Client: The target is the cell division protein ZapA from Bacillota: MSSQANRVEVEILGEHYTLKGHESPEYMLMVAHQVNKRMNEIRQRNNKLSLNKVAVLSAINLVDELIKLQQEYNNLLQMIEPEKTNCSAE

The starting minibinder is: SDDDDDDDDDSELKRRIIQIFKRIIKRYSDNPRLMRFAIKHLREASNDEFIEVVKKLVEKIKAETRKLIIKLLKLIEIIVNKFSNDDEVDLSD

Structure prediction before any mutation:
């Protein structure tokens, strides 16, 4: 059963793709949905952007989200185990 | 906040931690399954285990978000290669 990759058909920016992977079909559909949503939002804000620029901006936004998630981790950890650092003593 | 889950008053700290996890998961992954998983484990944790459960959930959310972002970036690269004749995404090279 899981020795073969799962396959899902998705639509991104109006084009059809077949995704293959070992993740659940539901997870792969979520991945495609998030990519489609992010790229469409960027294209809707400026429909003259090349696909390359839409992709670069999407990647920058994803990295920004990862960095901000790290900041949220720091805030959470300080609540449960206050550590004595100057930058966390707000 | 956007949530109406604040009628559970087991402890003030636990309630605040649950709200923080809801905000983080909604903002950075918007993943209902991860949301339900996290909230369940936080509510079920005993007082003695609560800090360990929080730390494990932080690691799980970090790992799941990183895996998701990597897959999103890979799919974006494939789409770019199919739509444009540009050979590569400049940021990755």
């Amino acid at each position: 059963m899981s020795s073969q990759a799962n396959r899902v058909e998705v639509e991104i920016l109006g084009e059809h793709y077949t995704l293959k992977g070992h993740e659940s079909p539901e997870y792969m559909l979520m991945v495609a949905h998030q990519v489609n949503k992010r790229m469409n939002e960027i294209r809707q804000r400026n429909n003259k952007l090349s696909l390359n620029k839409v992709a670069v901006l999407s990647a920058i936004n994803l990295v920004d989200e990862l960095i901000k998630l790290q900041q949220e981790y720091n805030n959470l950890l300080q609540m449960i185990e206050p550590e004595k650092t100057n930058c966390s003593a707000e | 906040s956007d949530d109406d889950d604040d009628d559970d008053d087991d402890s003030e700290l636990k309630r605040r931690i649950i709200q923080i996890f809801k905000r983080i998961i909604k903002r950075y992954s918007d993943n209902p399954r991860l949301m339900r998983f996290a909230i369940k484990h936080l509510r079920e944790a005993s007082n003695d285990e609560f800090i360990e459960v929080v730390k494990k959930l932080v690691e799980k959310i970090k790992a799941e978000t990183r895996k998701l972002i990597i897959k999103l970036l890979k799919l974006i690269e494939i789409i770019v290669n199919k739509f444009s004749n540009d050979d590569e995404v400049d940021l990755s090279d």

What is the site like?

Consultant: It is largely hydrophobic, running along ZapA's helices from Glu26 to Met39 and from Leu51 to Ile80, beside a strand carrying Tyr17 to Lys20. All structures and outcomes here are computed predictions, untested by experiment.

Client: The first candidate gives the binder leucine in place of Phe21, glycine in place of Leu68 and Lys82, and alanine in place of Ile76. What happens?

Consultant: Phe21 rests on ZapA's Leu76, Leu68 on its Val31, Lys82 on its Tyr17, and Ile76 among its Val35, Met39, Ala55 and Ser58. The predicted effect is negative, with no reliable pose. Trimming so many side chains probably costs packing.

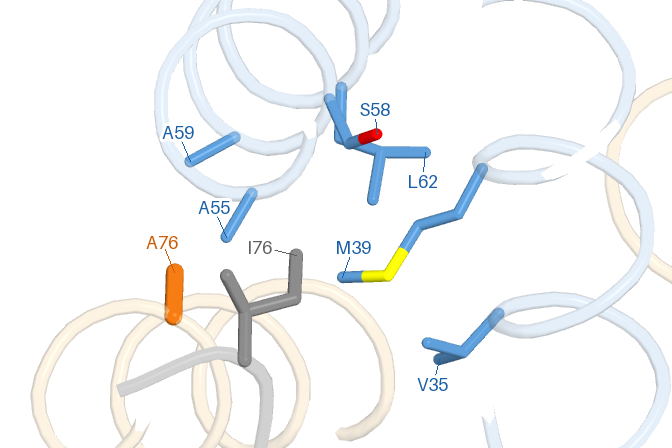
Alanine in place of Ile76 near ZapA's Val35, Met39 and Ala55, with the old side chain gray, the new one orange and target residues blue. These views use one predicted model apiece and draw its polar contacts as dashes; the text counts only contacts that most of the models share.

Client: What about only isoleucine in place of Lys82?

Consultant: This loop lysine lies against ZapA's Tyr17. Computed binding goes down, and the binder's placement becomes uncertain. A long, flexible, charged side chain may suit this spot better than a branched hydrophobic one.

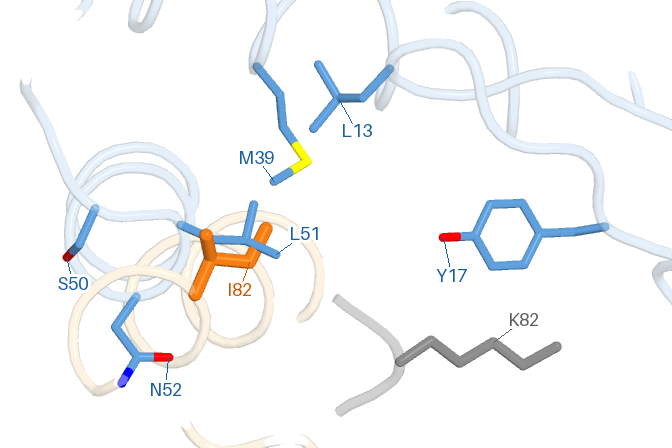
Isoleucine in place of Lys82, laid onto the parent's pose, near ZapA's Tyr17 and Leu51.

Client: And alanine in place of Glu64, leucine in place of Lys71 and asparagine in place of Leu91?

Consultant: In helix 3, Glu64 grazes ZapA's Tyr27, while Lys71 forms a salt bridge with its Glu23 and touches its Tyr27 and Val31. Leu91 has no lasting contact. The candidate underperforms in silico. With no dependable pose, the cause stays open.

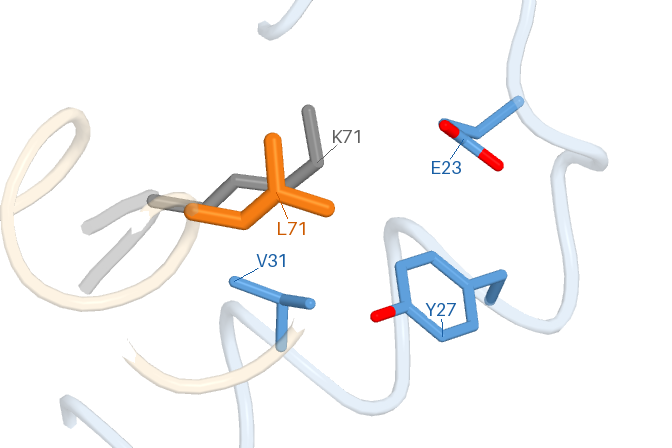
Leucine in place of Lys71, with ZapA's Glu23, Tyr27 and Val31.

Client: How does alanine in place of Val80 fare?

Consultant: Val80, late in helix 3, sits against ZapA's Ala55. This candidate is predicted to bind better and becomes the parent sequence. Ala80 only brushes the target's Asn52 and Ala55, so a smaller side chain may let the helix settle more comfortably.

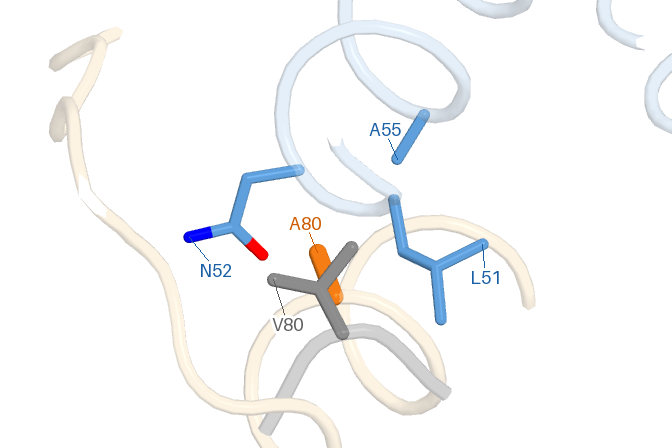
Alanine in place of Val80, facing ZapA's Leu51, Asn52 and Ala55.

Client: Next is phenylalanine in place of Thr65, tryptophan in place of Lys71 and isoleucine in place of Val89.

Consultant: Thr65 meets ZapA's Leu69, and Lys71 its Glu23 and Tyr27; Val89, in the binder's strand, has no stable partner. Computed binding drops sharply, and no convincing complex emerges. The aromatic rings may crowd helix 3's contact face, though neither is tested alone.

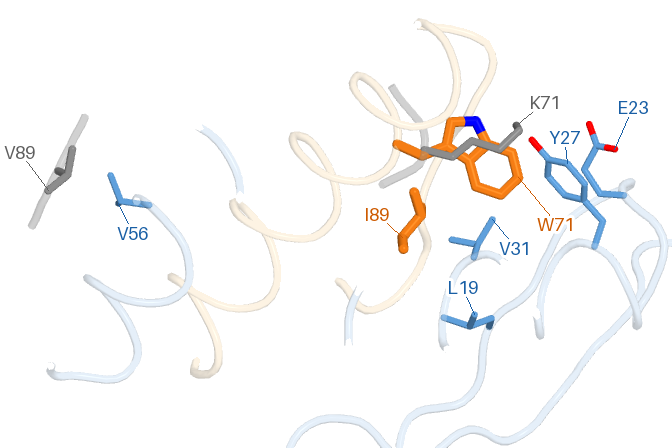
Isoleucine in place of Val89 and tryptophan in place of Lys71, laid onto the parent's pose, near ZapA's Leu19 and Tyr27.

Client: What does alanine in place of Ile76 do by itself?

Consultant: In this parent, Ile76 nestles among ZapA's Val35, Ala55 and Ser58. The predicted effect is negative. Ala76 only skims the target's Met39, Ala55, Ser58 and Ala59, suggesting that a methyl group leaves this hollow underfilled.

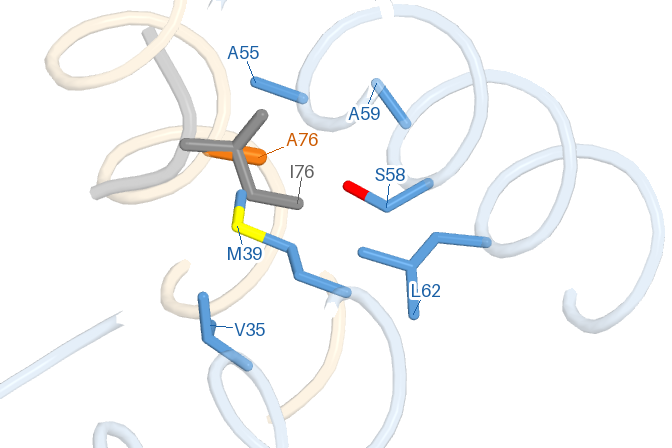
Alanine in place of Ile76, among ZapA's Val35, Met39, Ala55 and Ser58.

Client: Consider tyrosine in place of Phe21, methionine in place of Val58 and Ile61, and valine in place of Ser84.

Consultant: Phe21 in helix 1 touches ZapA's Leu76, Val58 and Ile61 in helix 3 meet its Tyr73, and Ser84 has no regular contact. The candidate is predicted to bind far worse, without a trustworthy pose. Longer side chains and an added hydroxyl might disturb a close hydrophobic fit.

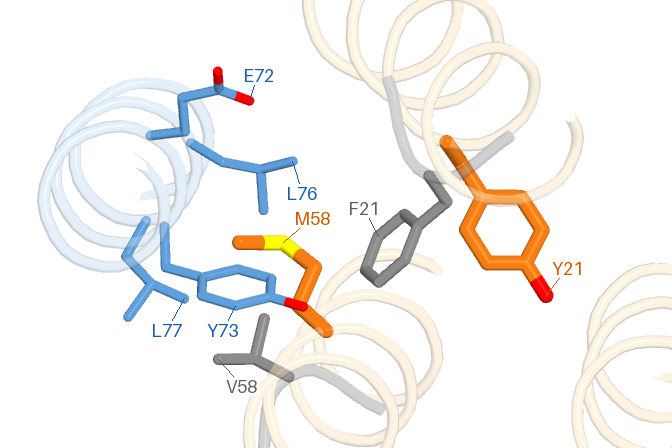
Methionine in place of Val58 and tyrosine in place of Phe21, laid onto the parent's pose, near ZapA's Tyr73 and Leu76.

Client: What of valine in place of Leu68, phenylalanine in place of Ile79, tyrosine in place of Phe83 and threonine in place of Ser84?

Consultant: Leu68 leans on ZapA's Met30, and Ile79 on its Ile12, Tyr17 and Met39; the two loop residues hold no contact. The predicted effect is strongly negative, leaving the pose unresolved. A ring may not fit where Ile79 sits, but the other mutations could contribute.

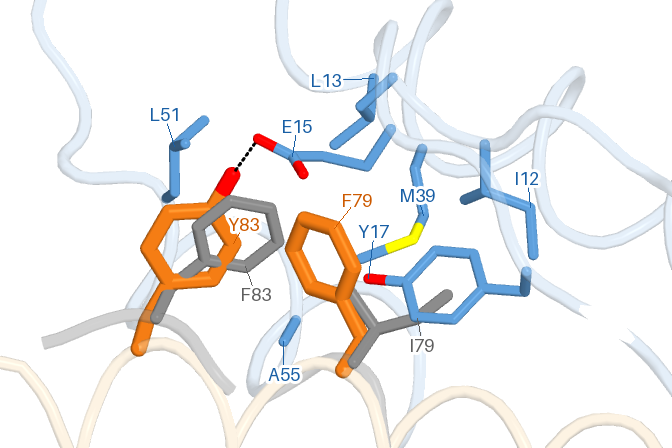
Phenylalanine in place of Ile79 and tyrosine in place of Phe83, near ZapA's Ile12, Tyr17 and Met39.

Client: And valine in place of Ile76, leucine in place of Ile79 and glycine in place of Val89?

Consultant: The isoleucines together cover ZapA's Ile12, Tyr17, Val35, Met39, Ala55 and Ser58, while Val89 has no firm contact. This underperforms badly in silico and finds no settled position. Exact shape may matter at the isoleucines, and glycine could also loosen the strand.

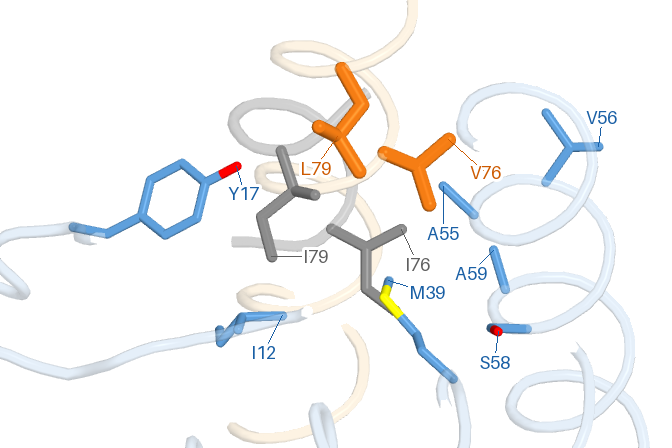
Valine in place of Ile76 and leucine in place of Ile79, near ZapA's Ile12, Met39 and Ala55.

Client: How about alanine in place of Phe37, glycine in place of Leu68 and isoleucine in place of Leu75?

Consultant: Phe37 in helix 2 has no consistent target contact. Leu68 touches ZapA's Met30, and Leu75 its Ile12, Leu19 and Val35. Computed binding falls steeply, with no reliable placement. Glycine may weaken helix 3, and isoleucine's branching near the backbone may fit poorly.

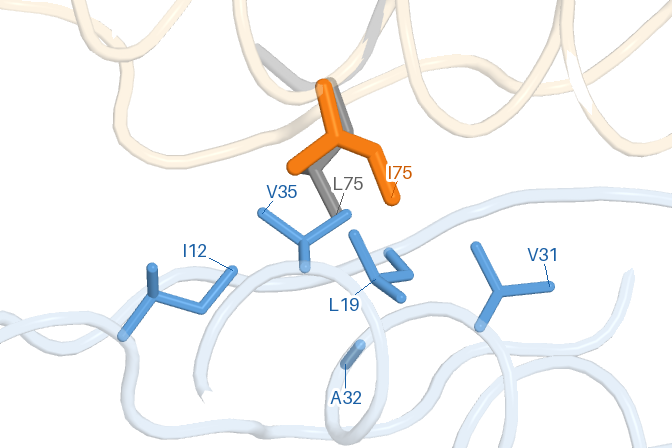
Isoleucine in place of Leu75, among ZapA's Ile12, Leu19 and Val35.

Client: What about isoleucine in place of Val89 alone?

Consultant: Val89 has no lasting hold on ZapA here. The predicted effect is neutral, so the parent sequence stays. Ile89 lies against the target's Tyr17 and Leu19 and makes backbone hydrogen bonds with its Thr18 and Lys20. The binder's Leu68 loses the target's Met30, possibly offsetting that gain.

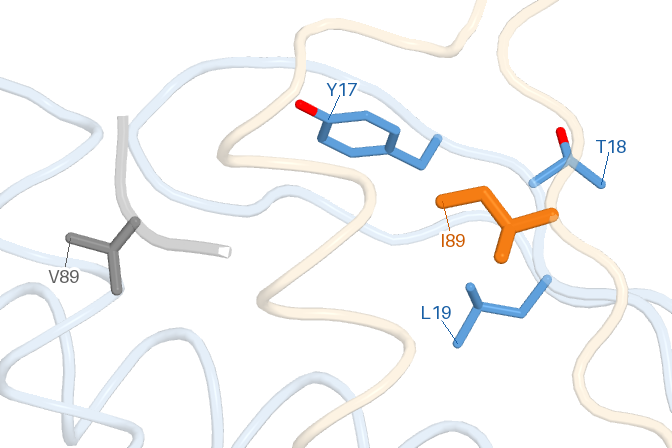
Isoleucine in place of Val89 beside ZapA's Tyr17, Thr18 and Leu19, with the parent laid onto the new pose.

Client: Next comes valine in place of Ile17, glutamine in place of Asn31 and leucine in place of Glu64.

Consultant: Ile17 in helix 1 touches ZapA's Met79 and Ile80; the others lack steady partners. The candidate is predicted to bind far better, and all three mutations enter the parent sequence.

Val17 only grazes the target, and Gln31 and Leu64 stay unengaged. Elsewhere the binder's Tyr28 gains a hydrogen bond to ZapA's Glu65, Leu13 reaches its Ile80 and Val58 its Leu77, while Ile24 loses its Glu72. The helices may seat better, but the mutated residues' own contacts don't explain the gain.

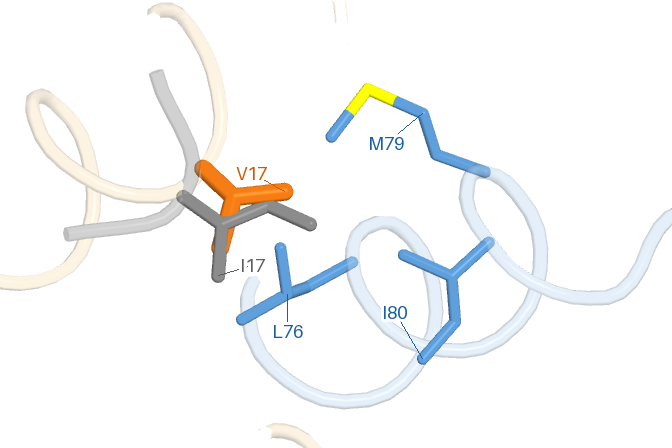
Valine in place of Ile17, with ZapA's Leu76, Met79 and Ile80.

Client: And phenylalanine in place of Val54?

Consultant: Val54, early in helix 3, rests on ZapA's Ile80. The predicted effect is strongly negative, and the complex is poorly defined. The space that holds valine probably cannot take a ring.

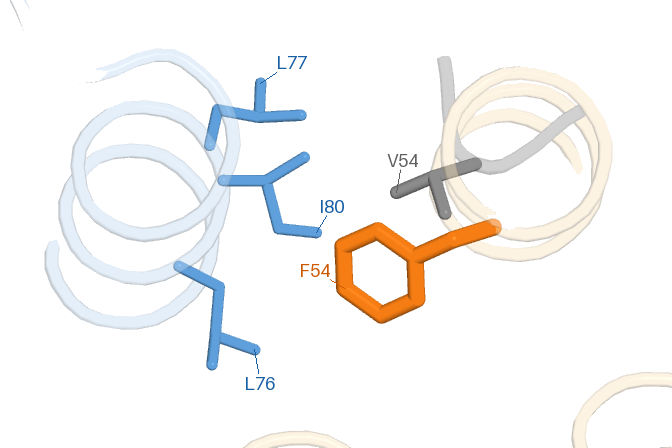
Phenylalanine in place of Val54, near ZapA's Leu76, Leu77 and Ile80.

Client: What happens with tryptophan in place of Phe21, asparagine in place of Arg23, leucine in place of Arg27 and lysine in place of Arg66?

Consultant: Phe21 meets ZapA's Leu76, Arg23 and Arg27 form salt bridges with its Glu72 and Glu65 respectively, and Arg66 has no regular partner. Computed binding goes far down, with no credible pose. Lost charge pairing or tryptophan's bulk could be responsible.

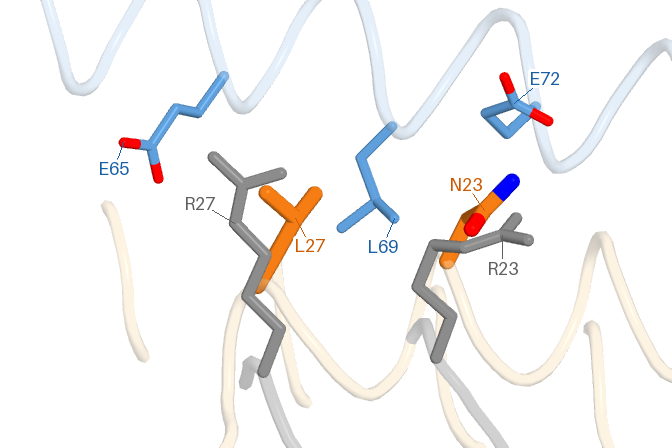
Leucine in place of Arg27 and asparagine in place of Arg23, opposite ZapA's Glu65, Leu69 and Glu72.

Client: Consider glutamate in place of Asp4, leucine in place of Lys62 and Lys71, and isoleucine in place of Val89.

Consultant: Asp4 is unengaged. Lys62 touches ZapA's Tyr73, and Lys71 its Glu23, Tyr27 and Val31. Val89 now pairs backbones with the target's Thr18 and Lys20 and touches its Leu19. The candidate outperforms the parent sequence in silico, so all four mutations carry forward.

Leu62 covers ZapA's Leu69, Gln70 and Tyr73, and Leu71 keeps its Tyr27 and Val31. Ile89 adds the target's Tyr17, while Glu4 stays free. Fuller hydrophobic packing probably helps, but no single mutation earns the credit. Leu71 and Ile89 also appear in earlier losing candidates, so context seems to matter.

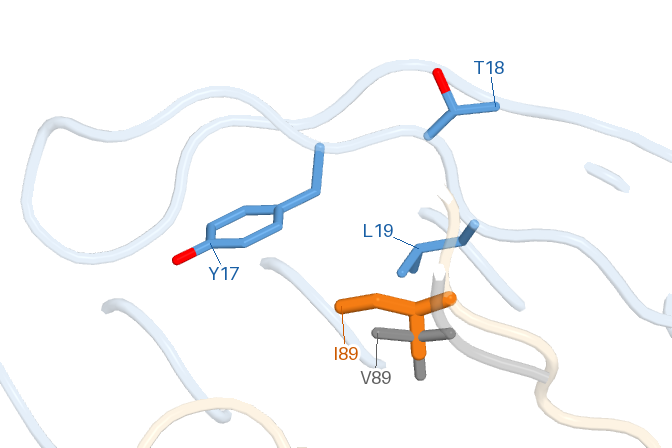
Isoleucine in place of Val89, alongside ZapA's Tyr17, Thr18 and Leu19.

Client: How about alanine in place of Val17 and Leu64, with leucine in place of Arg33 and Asp87?

Consultant: Val17 touches ZapA's Leu76, and Leu64 brushes its Tyr27. Arg33 forms a salt bridge with its Glu26, and Asp87 a backbone hydrogen bond with its Thr18. This is predicted to bind worse.

The pose shifts. Leu33 lies on the target's Glu26, Tyr27 and Met30, and Ala64 on its Tyr27, while Ala17 and Leu87 make only glancing contact. The new packing apparently cannot repay the lost polar bonds and the binder's Phe21 leaving ZapA's Tyr73 and Leu76.

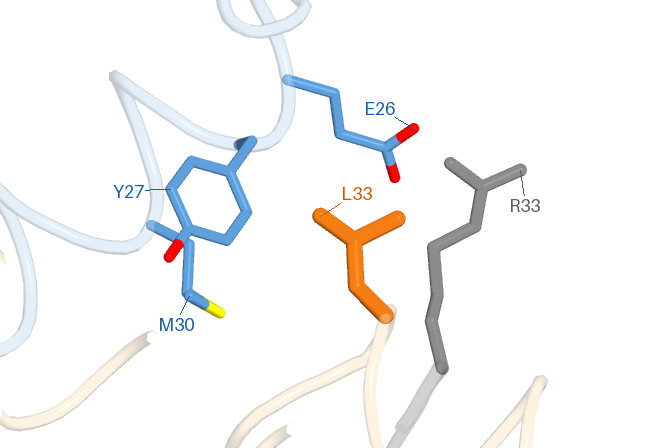
Leucine in place of Arg33, near ZapA's Glu26, Tyr27 and Met30.

Client: What does arginine in place of Leu72 do?

Consultant: Leu72 in helix 3 sits among ZapA's Val31, Val35 and Leu62. Computed binding drops heavily. Arg72 makes a hydrogen bond with the target's Gln34 but approaches its Arg38. Putting a charge in a hydrophobic patch, near a like charge, probably costs more than that bond returns.

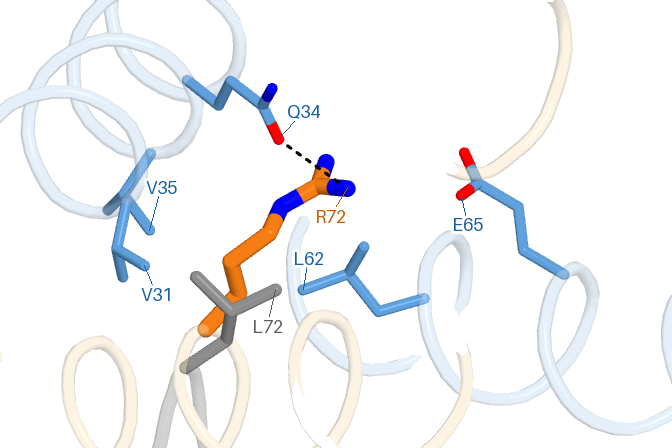
Arginine in place of Leu72, among ZapA's Val31, Gln34, Val35 and Leu62.

Client: And histidine in place of Ser29?

Consultant: Ser29, ending helix 1, just reaches ZapA's Gln34. The candidate is predicted to bind much worse. His29 holds no target contact, and the binder's Ile20, Ile24 and Tyr28 lose packing with ZapA's Met79, Glu72 and Glu65 respectively. Other contacts form, so the cause is unclear, though helix 1 may be disturbed.

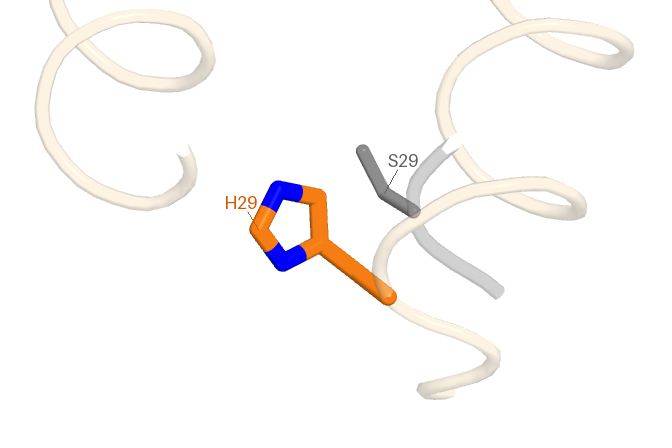
Histidine in place of Ser29, with the parent laid onto the new pose and no target residue near enough to draw.

Client: What about tyrosine in place of Asp30, arginine in place of Lys55 and valine in place of Lys82?

Consultant: Asp30 has no stable partner, Lys55 forms a salt bridge with ZapA's Glu81, and Lys82 now rests on its Leu51. The predicted effect is strongly negative. Arg55 keeps the bridge, while Tyr30 and Val82 make no lasting contact. Losing Lys82 is a plausible cause, consistent with its earlier replacements, but is not isolated here.

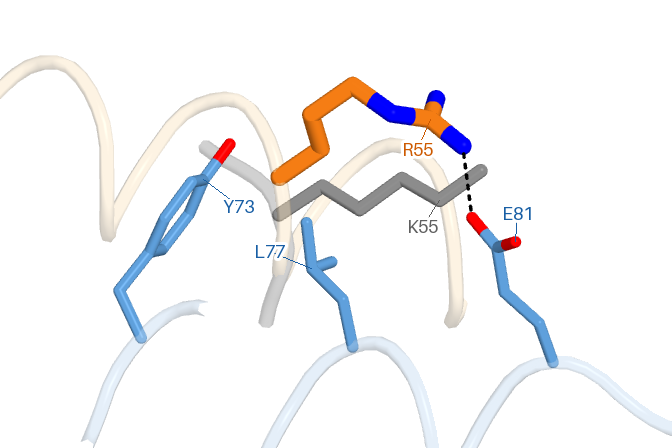
Arginine in place of Lys55, near ZapA's Tyr73, Leu77 and Glu81.

Client: Which design comes out best overall?

Consultant: The one carrying Glu4, Val17, Gln31, Leu62, Leu64, Leu71, Ala80 and Ile89. It is predicted to bind far better than the start, with a confidently modelled interface. Its sequence is: SDDEDDDDDDSELKRRVIQIFKRIIKRYSDQPRLMRFAIKHLREASNDEFIEVVKKLVEKILALTRKLIILLLKLIEIIANKFSNDDEIDLSD

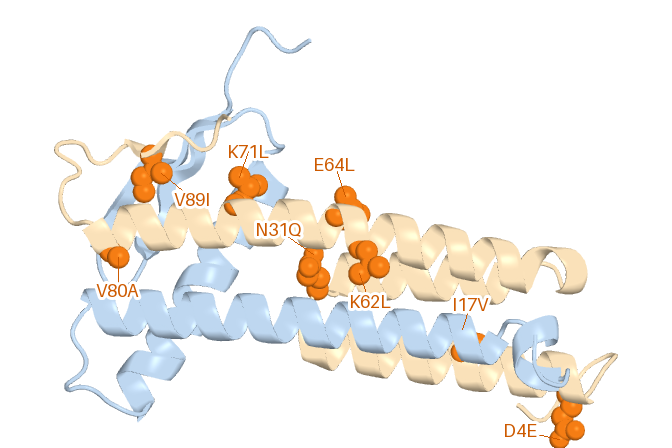
The whole final complex, with ZapA pale blue, the binder pale orange and side chains that differ from the start as orange spheres.

Client: So what does ZapA want from a binder?

Consultant: The predictions favor a closely fitted aliphatic face on helix 3. The binder's Leu72, Leu75, Ile76 and Ile79 fill the patch around ZapA's Ile12, Val35, Met39 and Leu62, with little alanine preferred to valine at binder position 80. The binder's Val54, Val58, Leu62 and Leu71 extend that face, while its Val17, Ile20 and Phe21 gather around the target's Leu76.

At the edges, they favor a strand with valine or isoleucine at binder position 89, pairing with ZapA's Thr18 and Lys20. They also favor keeping the binder's Lys82, and its Arg33 and Lys55 opposite the target's Glu26 and Glu81.

Single mutations argue against giving the binder arginine at 72, phenylalanine at 54, alanine at 76, histidine at 29 or isoleucine at 82. More tentatively, the combined candidates argue against glycine or new bulky rings along the contact face.